# Reading a nanobody interface with YoeB, one substitution at a time

The target was the endoribonuclease YoeB from Lactobacillales.

Target sequence: MSDEWVVRVHKEVKKKHIPLLEKVNLLTDYDEVIEILKRNPFTRVRNFEKLNPKHKEIFSMRINSKHRVVYTVDKKSKIVKVWAAWSHYENNVPR

Starting nanobody, numbered sequentially along the chain: EVQLVESGGGLVKPGGSLRLSCAASGRPVSSLTMAWFRQAPGKEREFVSAIRLSGIIYYADSVKGRFTISRDNAKNSLYLQMNSLRAEDTAVYYCAAAAIVYRVDDPDEYGYWGQGTLVTVSS

Backbone model:
């Protein structure tokens, strides 16, 4: 059954945030978040939050107590876009 | 740098079994998403199975119930146990790896590849 969401990742997450997560041994937690997003980006796990401003459809799930995956959802296309995965580098996130 | 070397291919009759191995070096297999792909002559490379960095396992529909993927951290190796083999399983089997993979069945997402091992299923 192929009801999965497509996860797209901002290039800065791939180039900057992923190497940082690897350095501190958080890639496994990041991978778990990605798998959750593919199945259902609204799953209430890992401190799921809808972020302000609420009308922008911006959400987060925790990697750990410090870092989070920040993403947006397009329900029509079933696409999740990951904008950030490192707490000091969330400037890419739409506001 | 990650190097991958496949082994265990050979000639087997329909209904038979083979176990493929993929020895990894350079990084622990526990730090990688790893996959098996296969390519039959004149066909595109086809997804077979993957084990994600997180441990979640995927199979192509054509191999579910017959193939089992596993990894052994102590031997730093990935395995594919292939049972109930069919003529349609004849292919070169490739081991692939990357640190992070979003679509496990997309070969373009894997940065490290072995050179392949031939499996021939024939009477």
């Amino acid at each position: 059954m192929s009801d999965e969401w497509v996860v797209r990742v901002h290039k800065e997450v791939k180039k900057k945030h992923i190497p940082l997560l690897e350095k501190v041994n958080l890639l496994t937690d990041y991978d778990e978040v990605i798998e959750i997003l593919k199945r259902n980006p609204f799953t209430r796990v890992r401190n799921f939050e809808k972020l302000n401003p609420k009308h922008k459809e911006i959400f987060s799930m925790r990697i750990n107590s410090k870092h989070r995956v920040v993403y947006t959802v397009d329900k029509k296309s079933k696409i999740v876009k990951v904008w950030a995965a490192w707490s000091h580098y969330e400037n890419n996130v739409p506001r | 740098e990650v190097q991958l070397v496949e082994s265990g291919g050979g000639l087997v009759k329909p209904g038979g079994s083979l176990r493929l191995s993929c020895a990894a070096s350079g990084r622990p297999v526990s730090s990688l998403t790893m996959a098996w792909f296969r390519q039959a002559p004149g066909k595109e490379r086809e997804f077979v199975s993957a084990i994600r960095l997180s441990g979640i396992i995927y199979y192509a529909d054509s191999v579910k119930g017959r193939f089992t993927i596993s990894r052994d951290n102590a031997k730093n190796s990935l395995y594919l146990q292939m049972n109930s083999l069919r003529a349609e399983d004849t292919a070169v089997y490739y081991c692939a790896a990357a640190a992070i993979v979003y679509r496990v069945d997309d070969p373009d997402e894997y940065g490290y590849w072995g050179q392949g091992t031939l499996v021939t299923v024939s009477s």

Every structure and outcome here reflects a computed view of the interface, not a laboratory measurement.

## Step 1: Y58F

The Y58F substitution in CDR2 was predicted to hurt binding severely. Binder Tyr58 had rested against target Glu35 and hydrogen-bonded to it, whereas the Phe58 variant could not be placed reliably on the target. Phenylalanine keeps the ring and lacks only the hydroxyl, which suggests that this polar group mattered. The starting design remained the parent sequence.

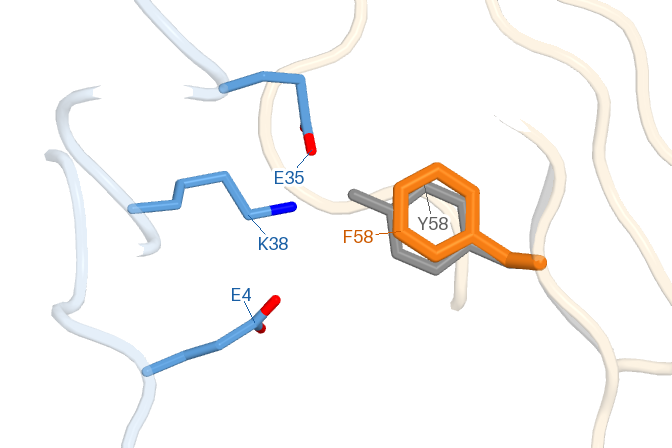
Y58F overlaid on the parent's pose, with the old side chain in gray, the new one in orange, and target Glu4, Glu35 and Lys38 in blue. In every panel, a dashed line is a polar contact in that particular model; the description keeps to bonds found in a majority of the models.

## Step 2: S54N

With S54N in CDR2, the modelled complex appeared far less stable than that of the parent sequence. Binder Ser54 had sat against target Asp31, hydrogen-bonding through both backbone and side chain. Asparagine gave no dependable binding geometry, so the cause was uncertain, although its branched amide may have fitted poorly against the target helix. Ser54 stayed.

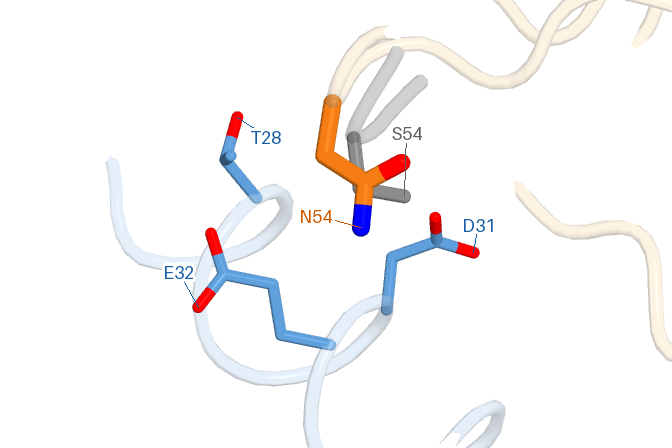
S54N superimposed on the parent's pose beside target Thr28, Asp31 and Glu32.

## Step 3: T33S

Between the parent sequence and the T33S variant, the better predicted binder was the variant. Binder Thr33, in CDR1, had only grazed target Asp31, and Ser33 made no persistent contact with the target. The contacts therefore did not explain why removing a methyl group helped. T33S was carried forward.

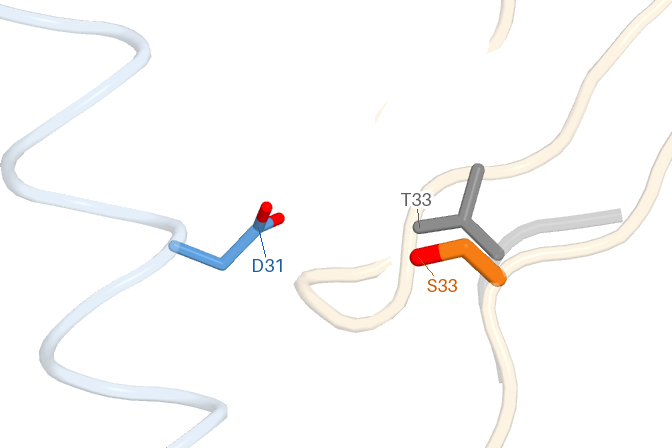
T33S shown with target Asp31.

## Step 4: I56R

The I56R substitution in CDR2 was computed to help binding. Binder Ile56 had offered only a hydrocarbon surface to target Glu35. Arg56 preserved that packing and added a salt bridge to the same glutamate. It also came near the positive charge of target Arg39, but the new attraction apparently outweighed any repulsion. I56R joined T33S in the parent sequence.

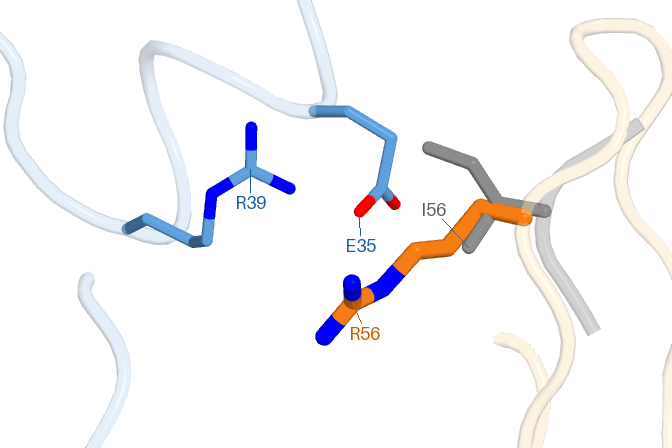
I56R shown with target Glu35 and Arg39.

## Step 5: A99D

Carrying A99D in CDR3, the predicted complex looked much less stable than the parent's. Binder Ala99 had lightly brushed target Glu22 and Leu27, and the aspartate variant found no convincing position on the target. A carboxylate would plausibly suit neither neighbor, being repelled by the glutamate and poorly solvated beside the leucine. Ala99 was retained.

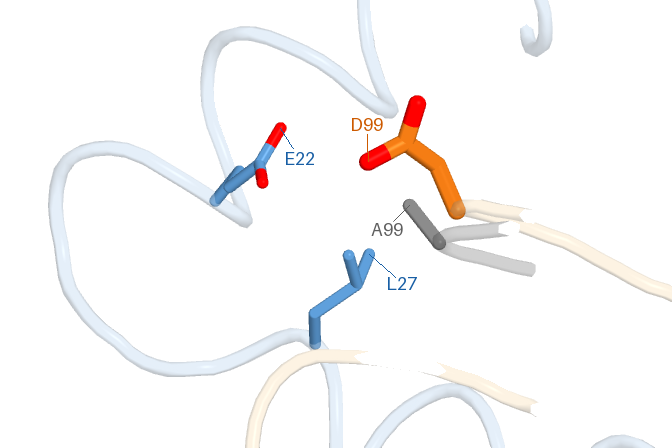
A99D laid over the parent's pose near target Glu22 and Leu27.

## Step 6: S31T

Of the parent sequence and the S31T variant, neither was predicted to bind better. Binder position 31, in CDR1, had no lasting contact with the target as either serine or threonine, so the extra methyl group probably had little to act on. The substitution was not adopted.

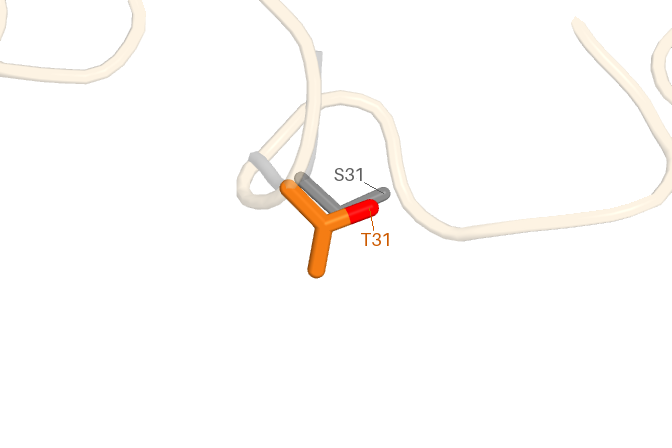
S31T, with no target residue near enough to be drawn.

## Step 7: R52S

The R52S substitution in CDR2 improved predicted binding. Binder Arg52 had packed against target Asp31 and Glu35 and formed salt bridges with both, but it also lay near the like charge of target Lys38. Ser52 hydrogen-bonded to Asp31 and still touched Glu35.

Elsewhere, binder Leu53 gained a backbone hydrogen bond to target Asp31, while binder Arg56 gained a salt bridge with target Glu4 and packing against target Arg39. Removing a bulky cation may have eased repulsion and let the whole loop settle, repaying the lost salt bridges. R52S was carried forward, making the parent sequence T33S/R52S/I56R.

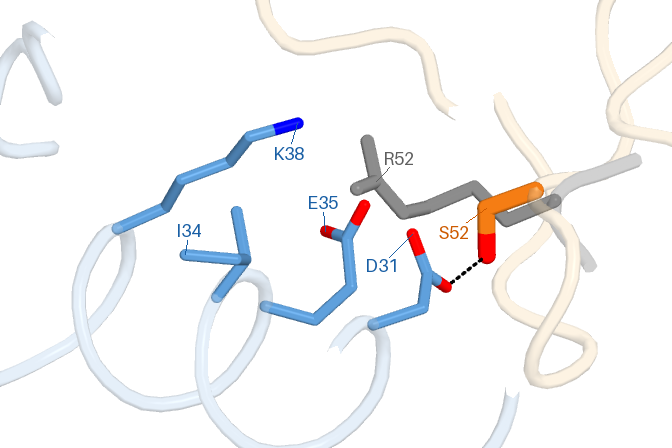
R52S shown with target Asp31, Ile34, Glu35 and Lys38.

## Step 8: D106N

With D106N in CDR3, the modelled complex appeared about as stable as the parent's. Neither Asp106 nor Asn106 of the binder engaged the target consistently. Removing a negative charge outside the contact surface seemed to offer nothing, even against a site rich in acidic residues. Asp106 stayed.

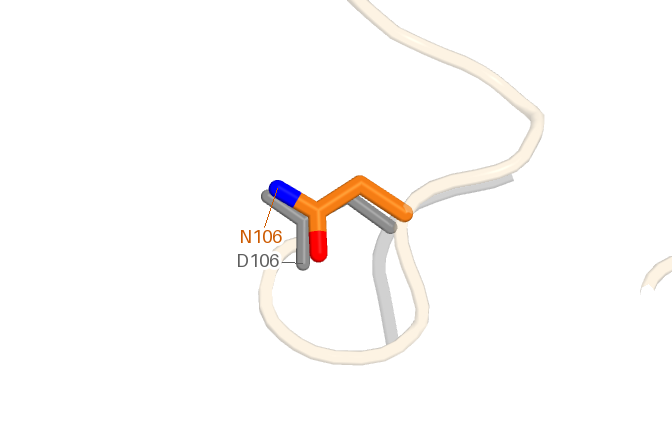
D106N, with no target residue within drawing range.

## Step 9: R27Y

Between the parent sequence and the R27Y variant, the prediction favored the parent by a wide margin. Binder Arg27, in CDR1, had formed a salt bridge with target Glu22. With tyrosine there, no trustworthy arrangement of the complex emerged. A neutral ring cannot reproduce that charge pairing, which may have helped to orient the nanobody. Arg27 was kept.

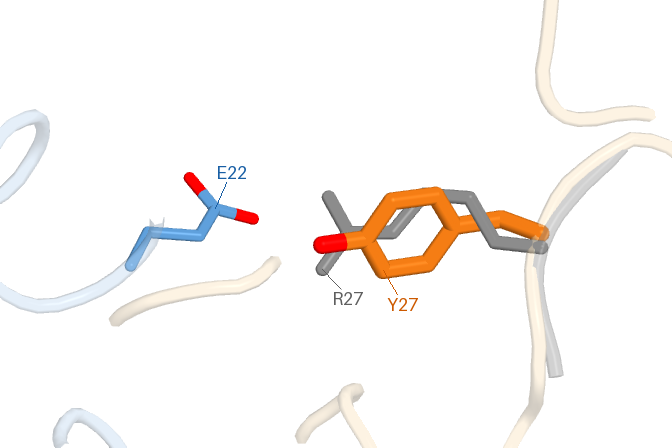
R27Y overlaid on the parent's pose next to target Glu22.

## Step 10: S54M

The S54M substitution in CDR2 was neutral for predicted binding. Binder Met54 lost serine's side-chain hydrogen bond to target Asp31 but kept the backbone one, and its packing extended from target Asp31 and Glu32 to Glu35. Meanwhile, binder Tyr58 stopped packing against Glu35. The gains and losses may have roughly cancelled, and the parent sequence was unchanged.

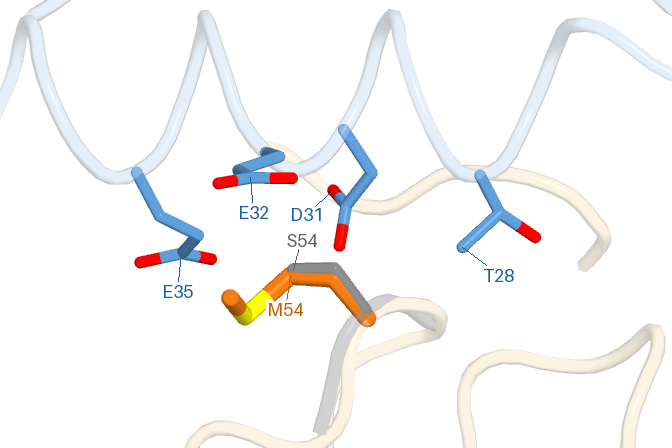
S54M shown with target Thr28, Asp31, Glu32 and Glu35.

## Step 11: S52Y

Carrying S52Y in CDR2, the computed complex appeared far less stable than the parent's. Binder Tyr52 still touched target Glu35 and made a hydrogen bond to target Lys38, but serine's bond to target Asp31 was gone. Binder Leu53 also lost its backbone hydrogen bond to Asp31, and binder Tyr58 lost a hydrogen bond to Lys38. As with arginine, a large side chain here seemed to make its own contacts at its neighbors' expense. Ser52 remained.

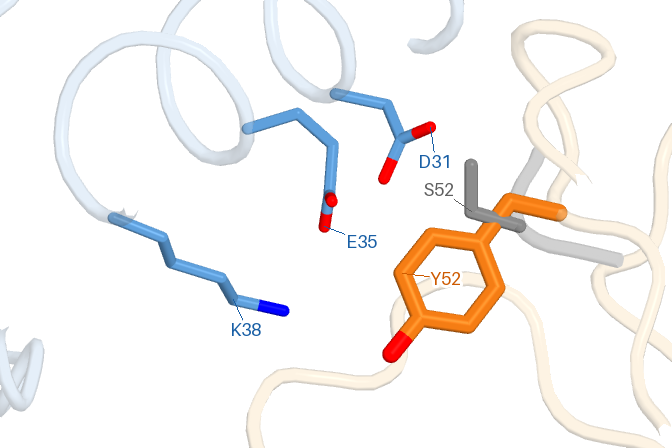
S52Y shown with target Asp31, Glu35 and Lys38.

## Step 12: S54A

Neither the parent sequence nor the S54A variant stood out as the better predicted binder. In CDR2, binder Ala54 kept the backbone hydrogen bond to target Asp31 and the packing against target Asp31 and Glu32, giving up only the bond made by serine's hydroxyl. Together with S54M, this suggested that the hydroxyl was dispensable. The substitution was not carried forward.

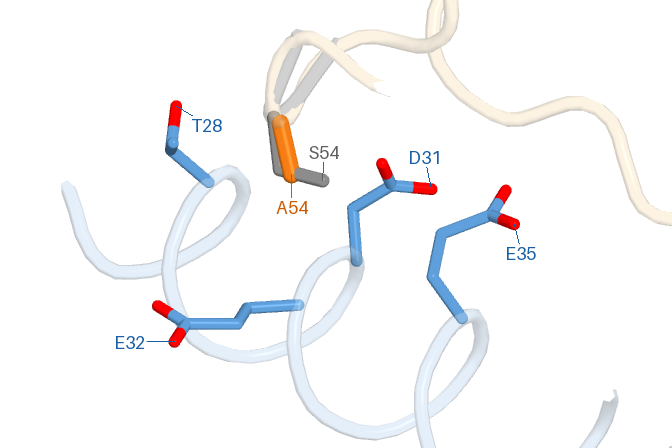
S54A shown with target Thr28, Asp31, Glu32 and Glu35.

## Step 13: S31T

The S31T substitution, now made in a parent sequence containing R52S, was again predicted to be neutral for binding. Neither serine nor threonine at this CDR1 position held a steady contact with the target, so the change in CDR2 had apparently given it no new role. Binder Ser31 stayed.

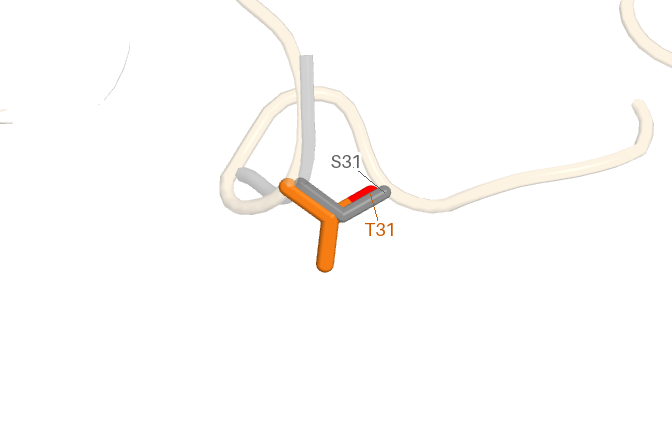
S31T, with no target residue close enough to appear.

## Step 14: S54F

With S54F in CDR2, the predicted complex looked much less stable than the parent's. Binder Ser54 had fitted against target Asp31 and Glu32, hydrogen-bonding to the former, but the phenylalanine variant had no well-defined placement. Size alone was an unlikely cause, since methionine was tolerated and the smaller asparagine was not. Phenylalanine and asparagine both branch at the gamma carbon, and may have crowded a spot that flexible, unbranched methionine could bend away from. Ser54 was retained.

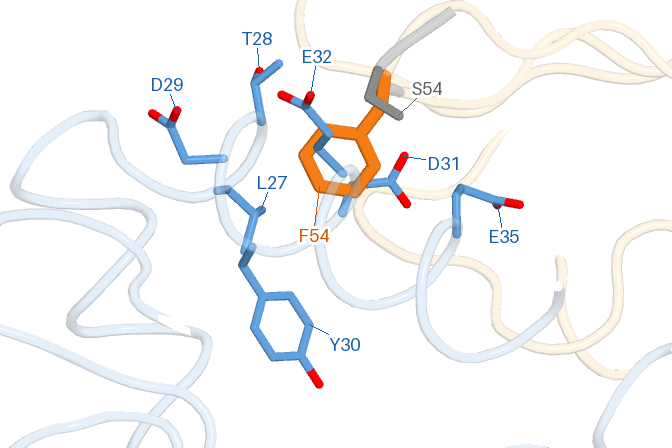
S54F superimposed on the parent's pose, with target Leu27 through Glu32 and Glu35.

## Step 15: Y102D

Of the parent sequence and the Y102D variant, the parent was by far the better predicted binder. Binder Tyr102, in CDR3, had lain against target Val9 on a strand and Tyr30 and Ile34 on a helix, with a hydrogen bond to Tyr30. Asp102 kept the Val9 contact and a backbone hydrogen bond to target Lys38, and gained a salt bridge with target Lys14, but lost Tyr30 and Ile34. The new charge pair apparently could not replace an aromatic ring on this largely hydrophobic patch. Tyr102 stayed.

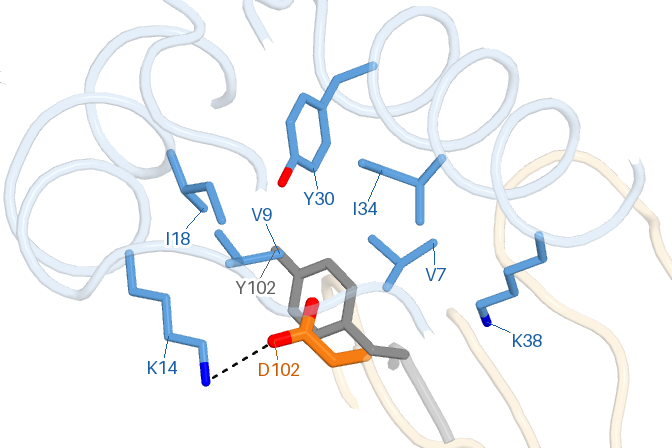
Y102D shown with target Val7, Val9, Lys14, Ile18, Tyr30, Ile34 and Lys38.

## Step 16: L53H

The L53H substitution in CDR2 was predicted to weaken binding sharply. Binder Leu53 had nestled against target Leu27, Thr28 and Asp31, with a backbone hydrogen bond to Asp31. The histidine variant could not be positioned with confidence. Its flat, polar ring was probably a poor match for a surface that accommodated an aliphatic side chain, and Leu53 was kept.

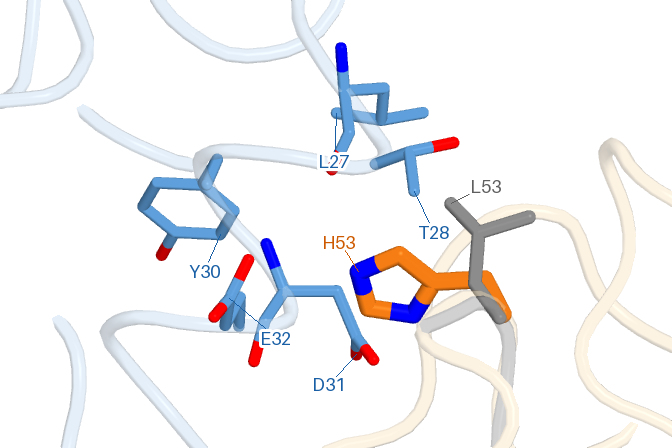
L53H laid over the parent's pose among target Leu27, Thr28, Tyr30, Asp31 and Glu32.

## Step 17: S52A

Carrying S52A in CDR2, the modelled complex appeared about as stable as the parent's. Binder Ala52 stayed in contact with target Glu35 and lost serine's hydrogen bond to target Asp31 at no evident cost. This suggested that R52S had helped mainly by removing arginine's bulk or charge, with little owed to the hydroxyl. The parent sequence kept Ser52.

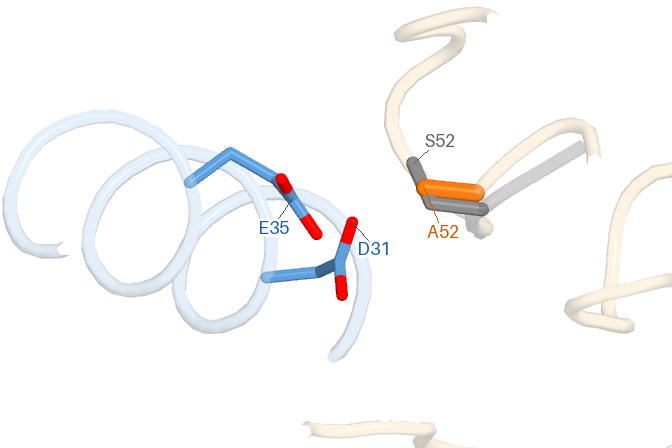
S52A shown with target Asp31 and Glu35.

## Step 18: L53Y

Between the parent sequence and the L53Y variant, the parent was expected to bind far better. In CDR2, binder Leu53 had contacted target Leu27, Thr28 and Asp31, whereas tyrosine left the binding geometry unresolved. Both rings tried here fared badly, which pointed to a preference for leucine's shape and nonpolar character, although no other aliphatic residue was tested. The substitution was set aside.

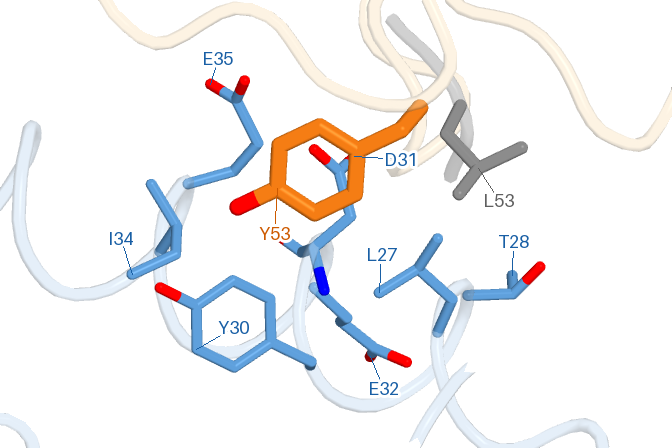
L53Y overlaid on the parent's pose with target Leu27, Thr28, Tyr30, Asp31, Glu32, Ile34 and Glu35.

## The final design

The best design of the series carried T33S/R52S/I56R. It was predicted to bind far better than the starting nanobody, and its interface was modelled with confidence.

Final sequence: EVQLVESGGGLVKPGGSLRLSCAASGRPVSSLSMAWFRQAPGKEREFVSAISLSGRIYYADSVKGRFTISRDNAKNSLYLQMNSLRAEDTAVYYCAAAAIVYRVDDPDEYGYWGQGTLVTVSS

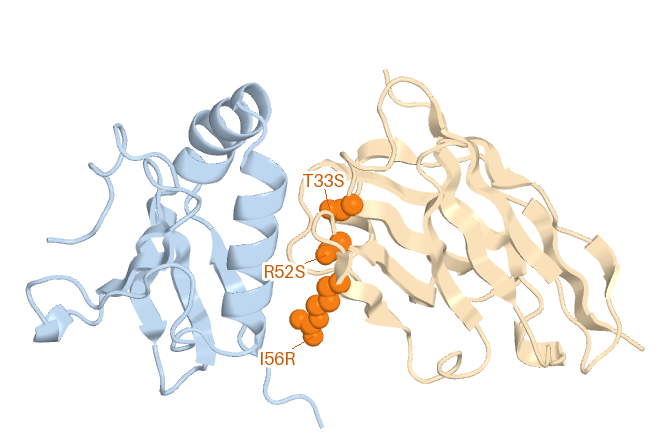
The whole final complex, with the target in pale blue, the binder in pale orange, and the side chains that differ from the start as orange spheres.

## What YoeB wants from a binder

The predictions favored a CDR2 that fitted closely along the target helix bearing Asp31 and Glu35. On the binder, this meant a small residue at position 52, either serine or alanine, and leucine at 53. Position 54 accepted serine, alanine or methionine, all of which preserved the backbone hydrogen bond to target Asp31. Arginine at binder position 56 paired with target Glu4 and Glu35, while tyrosine at 58 supplied hydrogen bonds to target Glu35 and Lys38.

Outside CDR2, the predictions favored the positive charge of binder Arg27 opposite target Glu22, and the ring of binder Tyr102 over target Val9, Tyr30 and Ile34. Binder Ile100 lay against target Leu27, Tyr30 and Asp31, but was never varied. Serine was preferred to threonine at binder position 33, for reasons the contacts did not reveal.

The binder changes to avoid, according to the predictions, were bulk at 52, histidine or tyrosine at 53, asparagine or phenylalanine at 54, aspartate at 99 or 102, and loss of the Arg27 charge or the Tyr58 hydroxyl. Salt bridges seemed worthwhile where they preserved the surrounding fit, and a poor trade where they came at its expense.